# Fitting an antibody Fv to a cupin domain protein

A protein surface that mixes nonpolar side chains with charged and polar ones poses a double problem. A binder must cover the greasy parts closely while leaving each polar group either a partner or access to water. The site considered here, formed mainly by strands and helix on a cupin domain-containing protein from Paenibacillus taichungensis, was such a surface.

Target sequence: MKLFVNSVKYVDFHWHKEVEIVYVLQGSIIMYLDQKQYTLHEDDVIVVNSMSVHKIERTNQDNVLLTLQFGPELLNTNAFIFCNSALNNDGDKLRLTSIKQNLAQMVWEINKKTKGYRSYTIGRLQTL

Starting Fv: VH: QVQLQESGAEVMKPGASVKISCKATGYTFTSFDMEWVKQRPGHGLEWIGEIDPGDGDTYYNEKFKGKATFTADTSSNTAYMQLSSLTSEDSAVYYCARFTLFDFYWGQGTTLTVSS VL: DIELTQSPATLSVTPGDSVSLSCRASQSIQLVLHWYQQKSHESPRLLIKYAKILTSGIPSRFSGSGSGTDFTLSINSVETEDFGMYFCQQSYDYPWTFGGGTKLEIK

Every effect on binding came from a model's assessment of a predicted interface, so neither structures nor outcomes were measured. Residues are numbered sequentially along each chain, not by an antibody convention.

In the starting model, heavy Leu101 and Phe102 of CDR-H3 lay between the target's strand and helix residues. Heavy Asp33, Asp52 and Asp57 gathered around target Trp108 and Lys112, while the light chain covered target Val5, Leu25 and Val64. This design was the first running best.

## Phenylalanine in place of light Tyr94

Phenylalanine in place of light Tyr94, in CDR-L3, left computed binding about the same and was not kept. The tyrosine had rested against target Asn111, whereas phenylalanine found no lasting partner. That contact and the hydroxyl apparently contributed little.

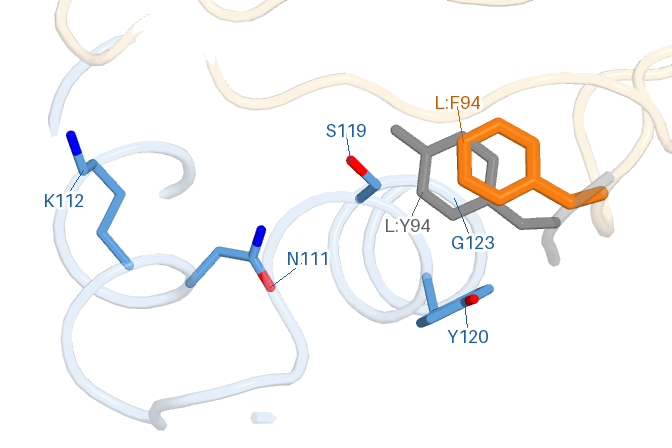
Phenylalanine (orange) in place of light Tyr94 (gray), with target residues including Asn111 and Lys112 in blue. Throughout, dashed lines are the polar contacts of just the one model drawn; a bond that most other predictions lack is treated as absent in the text.

## Leucine in place of heavy Phe32

With leucine in place of heavy Phe32, in CDR-H1, the variant scored level with the running best and was set aside. The ring had only grazed target Gln105 and Trp108, and leucine merely brushed Gln105, so one loose fit replaced another.

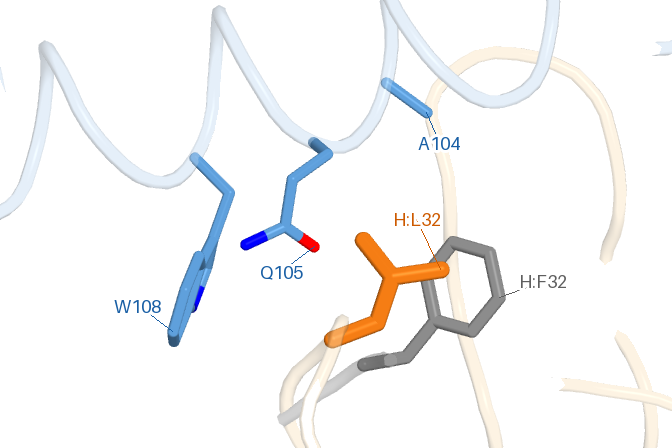
Leucine in place of heavy Phe32, beside target Ala104, Gln105 and Trp108.

## Tyrosine in place of heavy Phe32

Tyrosine in place of heavy Phe32 had no clear predicted effect, leaving the starting design ahead by default. The Fv shifted on the target, but the new ring only skimmed target Gln101 and Gln105. Its added hydroxyl brought no firm interaction.

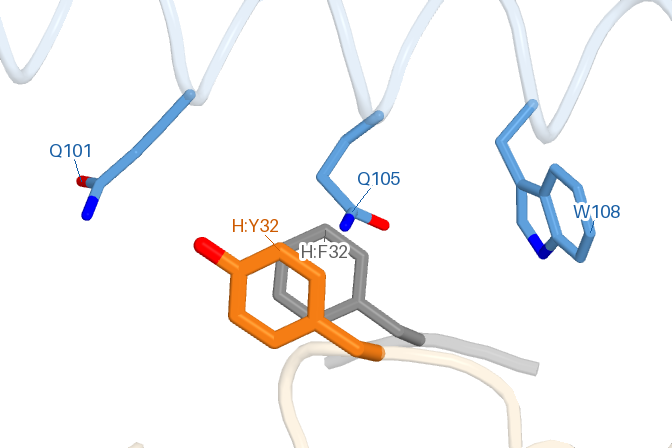
Tyrosine in place of heavy Phe32, with target Gln101, Gln105 and Trp108.

## Leucine in place of light Ile53

Leucine in place of light Ile53, in CDR-L2, sent computed binding sharply down. Isoleucine had nestled against target Leu25, Gln26 and Val64, and the variant could not be placed reliably on the target. Since the two side chains are isomers, the loss suggested that the position of the branch mattered, although no dependable new contacts were available to confirm this.

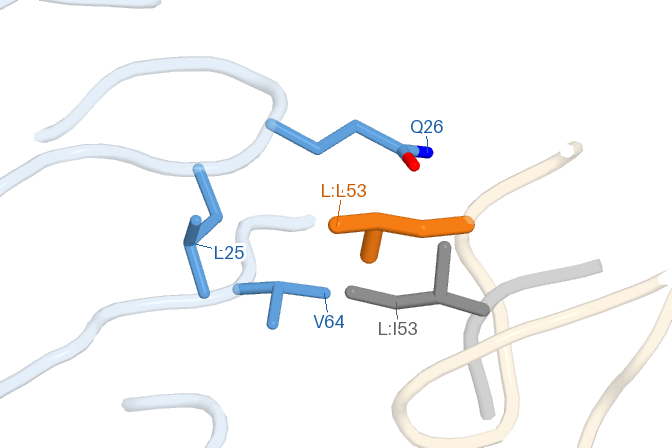
Leucine in place of light Ile53, with target Leu25, Gln26 and Val64.

## Methionine in place of heavy Phe32

Methionine in place of heavy Phe32 was predicted to strengthen binding, and this variant became the running best. Where phenylalanine had made glancing contact, methionine settled against target Ala104, Gln105 and Trp108. Heavy Leu101 also gained contact with target Val107. A flexible, unbranched chain probably followed the helix surface better than either ring or the forked leucine could.

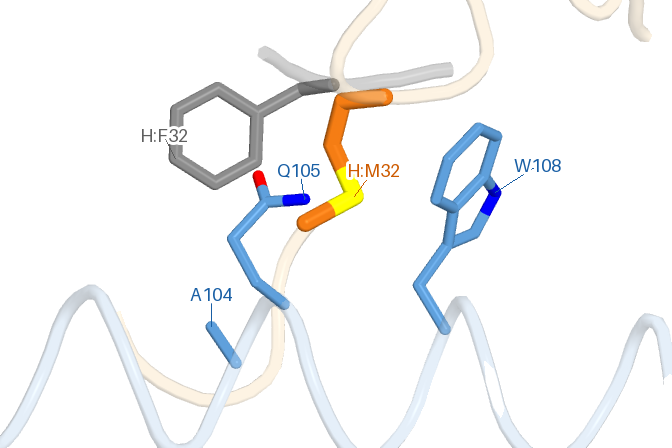
Methionine in place of heavy Phe32, beside target Ala104, Gln105 and Trp108.

## Tyrosine in place of heavy Phe102

The predicted effect of tyrosine in place of heavy Phe102 was negative. Phenylalanine had lain among target Tyr23, Leu25, Lys100, Leu103 and Ala104, and tyrosine let go of Lys100 and Leu103. Heavy Asp33 lost its hydrogen bond to target Trp108, and heavy Asp52 its packing against Trp108 and Lys112, although light Trp96 now reached Trp108. Accommodating a hydroxyl in this largely nonpolar spot may have disturbed the neighboring loops.

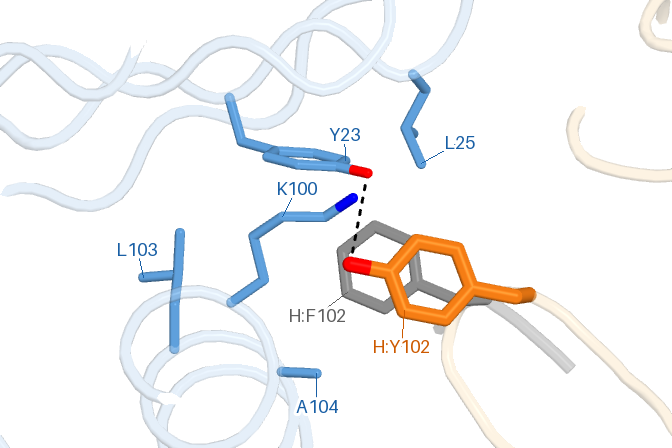
Tyrosine in place of heavy Phe102, among target Tyr23, Leu25, Lys100, Leu103 and Ala104.

## Histidine in place of light Tyr50

Histidine in place of light Tyr50, in CDR-L2, scored below the running best. Tyrosine had spanned target Val5 and Leu25, but the smaller, more polar ring reached only Val5, probably covering this greasy patch less well. Heavy Asp52 also lost its salt bridge to target Lys112, and heavy Leu101 its contact with target Val107.

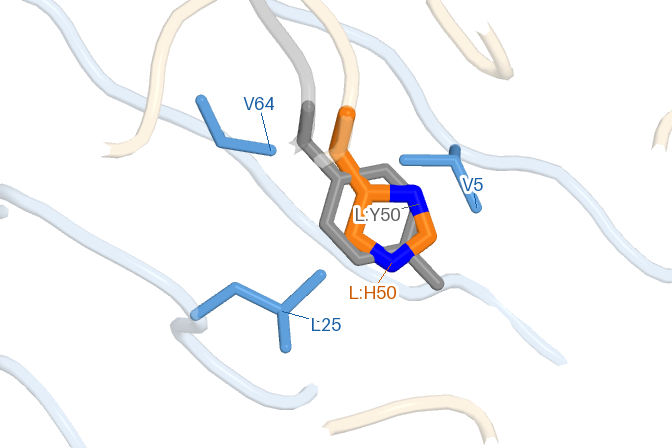
Histidine in place of light Tyr50, with target Val5, Leu25 and Val64.

## Aspartate in place of heavy Leu101

Aspartate in place of heavy Leu101 was predicted to weaken binding greatly. Leucine had been surrounded by target Leu3, Leu66, Ala104 and Val107, and no trustworthy complex emerged for the variant. A likely reason was the cost of stripping water from a carboxylate among side chains that offered neither hydrogen bonds nor an opposite charge.

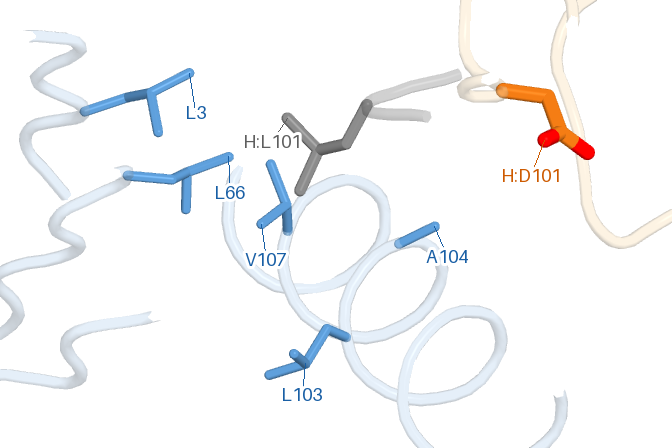
Aspartate in place of heavy Leu101, laid onto the earlier design's pose, with target Leu3, Leu66, Ala104 and Val107.

## Leucine in place of heavy Phe102

Computed binding went down with leucine in place of heavy Phe102. Of the ring's partners, only target Leu25 remained, and heavy Leu101 lost target Val107. A new contact between light Leu31 and target Ser7 did not make up the difference. Nonpolar character alone seemed insufficient without the breadth of the ring.

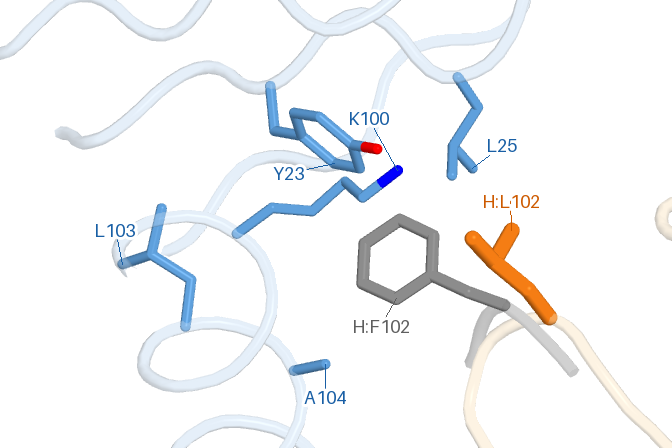
Leucine in place of heavy Phe102, with target Tyr23, Leu25, Lys100 and Leu103.

## Lysine in place of heavy Phe102

Lysine in place of heavy Phe102 had a negative predicted effect. It kept contact with target Tyr23 and formed salt bridges with target Glu42 and Asp43, but gave up the ring's other partners. The Fv moved, bringing heavy Asp52 near the like-charged target Glu109 and breaking the backbone hydrogen bond from heavy Ser31 to target Gln105. The new ion pairs apparently could not repay these losses.

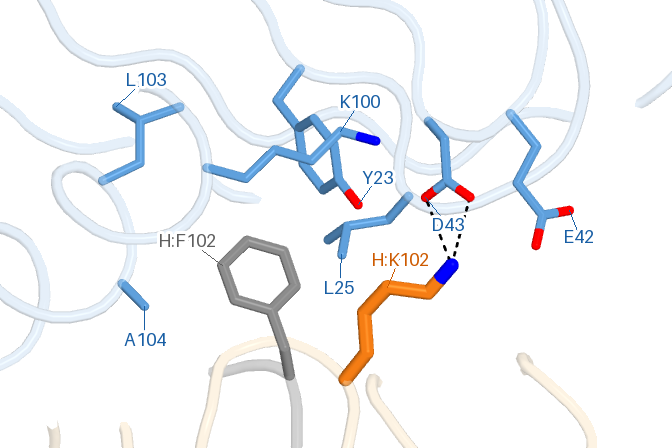
Lysine in place of heavy Phe102, with target residues including Tyr23, Leu25, Glu42 and Asp43.

## Leucine in place of light Tyr92

Leucine in place of light Tyr92, in CDR-L3, scored above the running best and was carried forward alongside heavy Met32. Neither side chain touched the target consistently, and the only change noted elsewhere was that heavy Met32 lost contact with target Gln105. The contacts did not explain the gain.

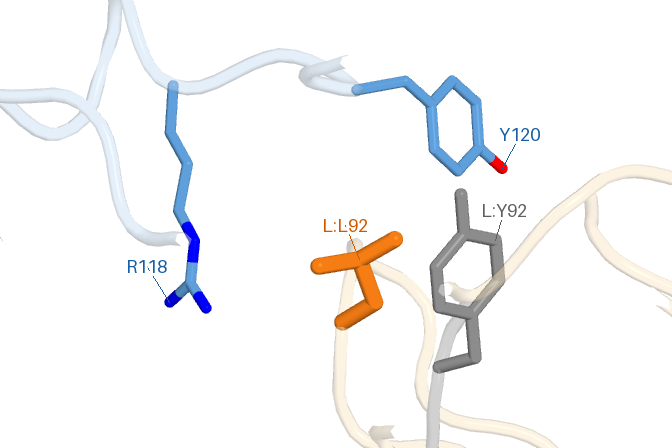
Leucine in place of light Tyr92, with target Arg118 and Tyr120.

## Glycine in place of light Tyr50

With glycine in place of light Tyr50, computed binding fell steeply. The mutation removed the whole side chain that had covered target Val5 and Leu25, and the Fv's position became uncertain. Lost packing was a plausible cause, perhaps compounded by glycine's greater backbone freedom.

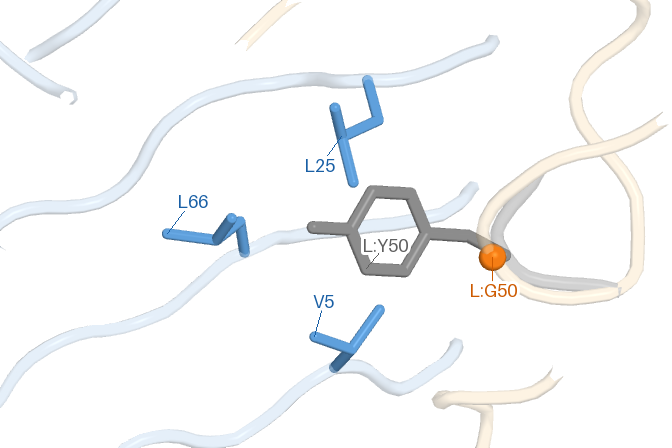
Glycine in place of light Tyr50, overlaid on the earlier design's pose, with target Val5, Leu25 and Leu66.

## Valine in place of light Leu31

Valine in place of light Leu31, in CDR-L1, was predicted to weaken binding. Leucine had touched target Val5, Asn6 and Val64 while its backbone hydrogen-bonded to that of Val5. In a shifted complex, valine instead met target Leu25, Gln26 and Val64, and light Gln30 and Val32 also lost their hold on Val5. New salt bridges from heavy Asp33 and Asp57 to target Arg118 did not compensate. Leucine's longer reach may have kept the loop aligned with the target strand.

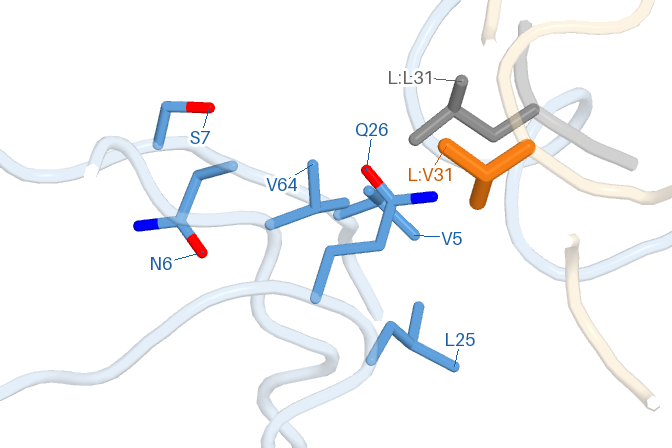
Valine in place of light Leu31, with target Val5, Asn6, Leu25, Gln26 and Val64.

## Asparagine in place of heavy Asp33

Asparagine in place of heavy Asp33, in CDR-H1, made little difference to computed binding and was not retained. The amide still lay against target Trp108 but lacked aspartate's hydrogen bond to it, and some neighboring contacts changed too. Neither that bond nor the charge appeared essential in this design.

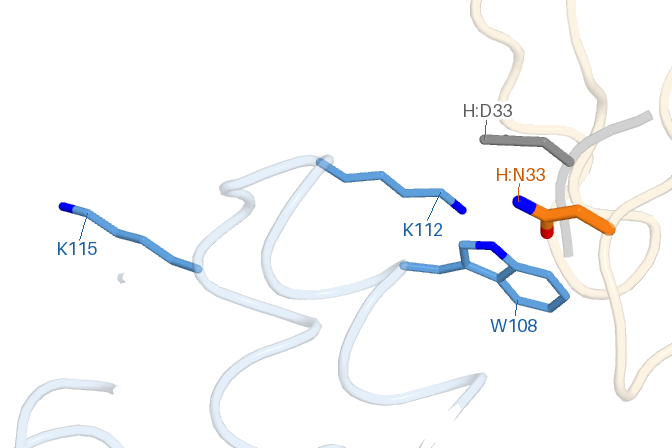
Asparagine in place of heavy Asp33, with target Trp108, Lys112 and Lys115.

## Aspartate in place of light Tyr50

Aspartate in place of light Tyr50 scored far below the running best. The ring over target Val5 and Leu25 was gone, and the model offered no reliable arrangement of the complex. Taken with histidine and glycine, this suggested that the patch favored a large, mostly nonpolar side chain, for which a smaller ring was only a partial substitute.

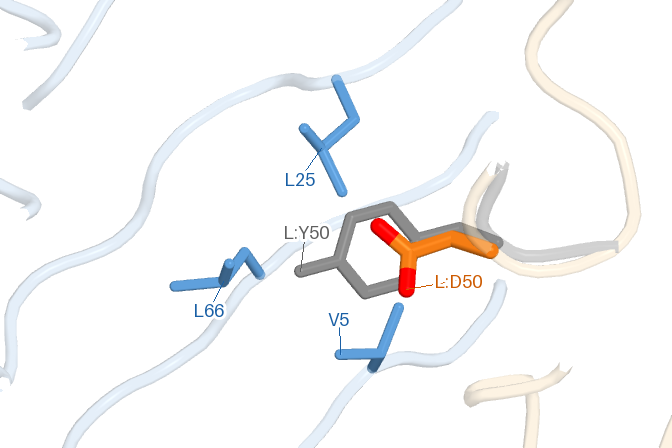
Aspartate in place of light Tyr50, superimposed on the earlier design's pose, with target Val5, Leu25 and Leu66.

## Arginine in place of light Tyr94

Computed binding went up with arginine in place of light Tyr94, and the mutation was kept. By this stage the tyrosine had no persistent target contact. Arginine sat near target Lys112, a pairing of positive charges that would ordinarily repel, so the contacts left this improvement unexplained.

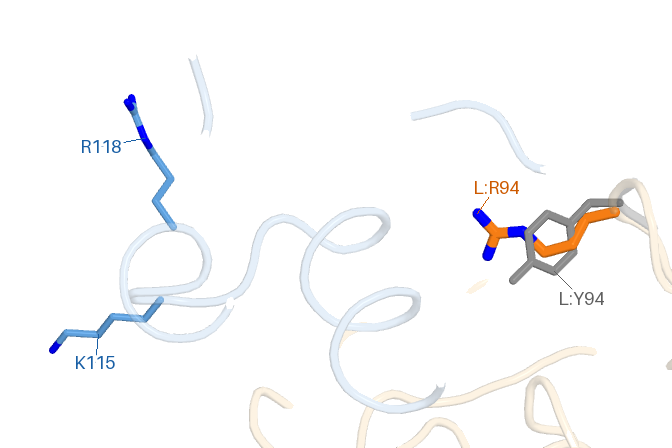
Arginine in place of light Tyr94, with target Lys115 and Arg118.

## The resulting design

The overall best design carried methionine in place of heavy Phe32, leucine in place of light Tyr92 and arginine in place of light Tyr94. It scored far above the start, and its interface was predicted with confidence.

Final Fv: VH: QVQLQESGAEVMKPGASVKISCKATGYTFTSMDMEWVKQRPGHGLEWIGEIDPGDGDTYYNEKFKGKATFTADTSSNTAYMQLSSLTSEDSAVYYCARFTLFDFYWGQGTTLTVSS VL: DIELTQSPATLSVTPGDSVSLSCRASQSIQLVLHWYQQKSHESPRLLIKYAKILTSGIPSRFSGSGSGTDFTLSINSVETEDFGMYFCQQSLDRPWTFGGGTKLEIK

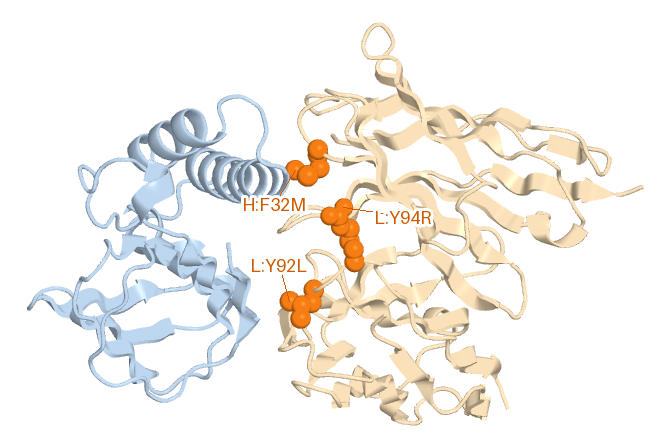
The whole final complex, with the target pale blue, the binder pale orange and the side chains that differ from the start as orange spheres.

## What the predictions favored

The predictions favored closely fitted nonpolar side chains at the heart of the interface. In the heavy chain, that meant leucine at 101 among the target's aliphatic residues, a plain phenyl ring at 102 and a flexible methionine at 32 against target Trp108. In the light chain, it meant leucine at 31 with its backbone paired to target Val5, a broad tyrosine ring at 50 and isoleucine at 53. Light Leu92 and Arg94 were also preferred, for reasons the contacts did not reveal, while heavy position 33 tolerated a neutral amide.

The changes to avoid, by these predictions, were charge at heavy 101, heavy 102 or light 50, a hydroxyl on the heavy 102 ring, and smaller or differently branched side chains at heavy 102 and light 31, 50 and 53. Variants that gained salt bridges while giving up this packing scored lower.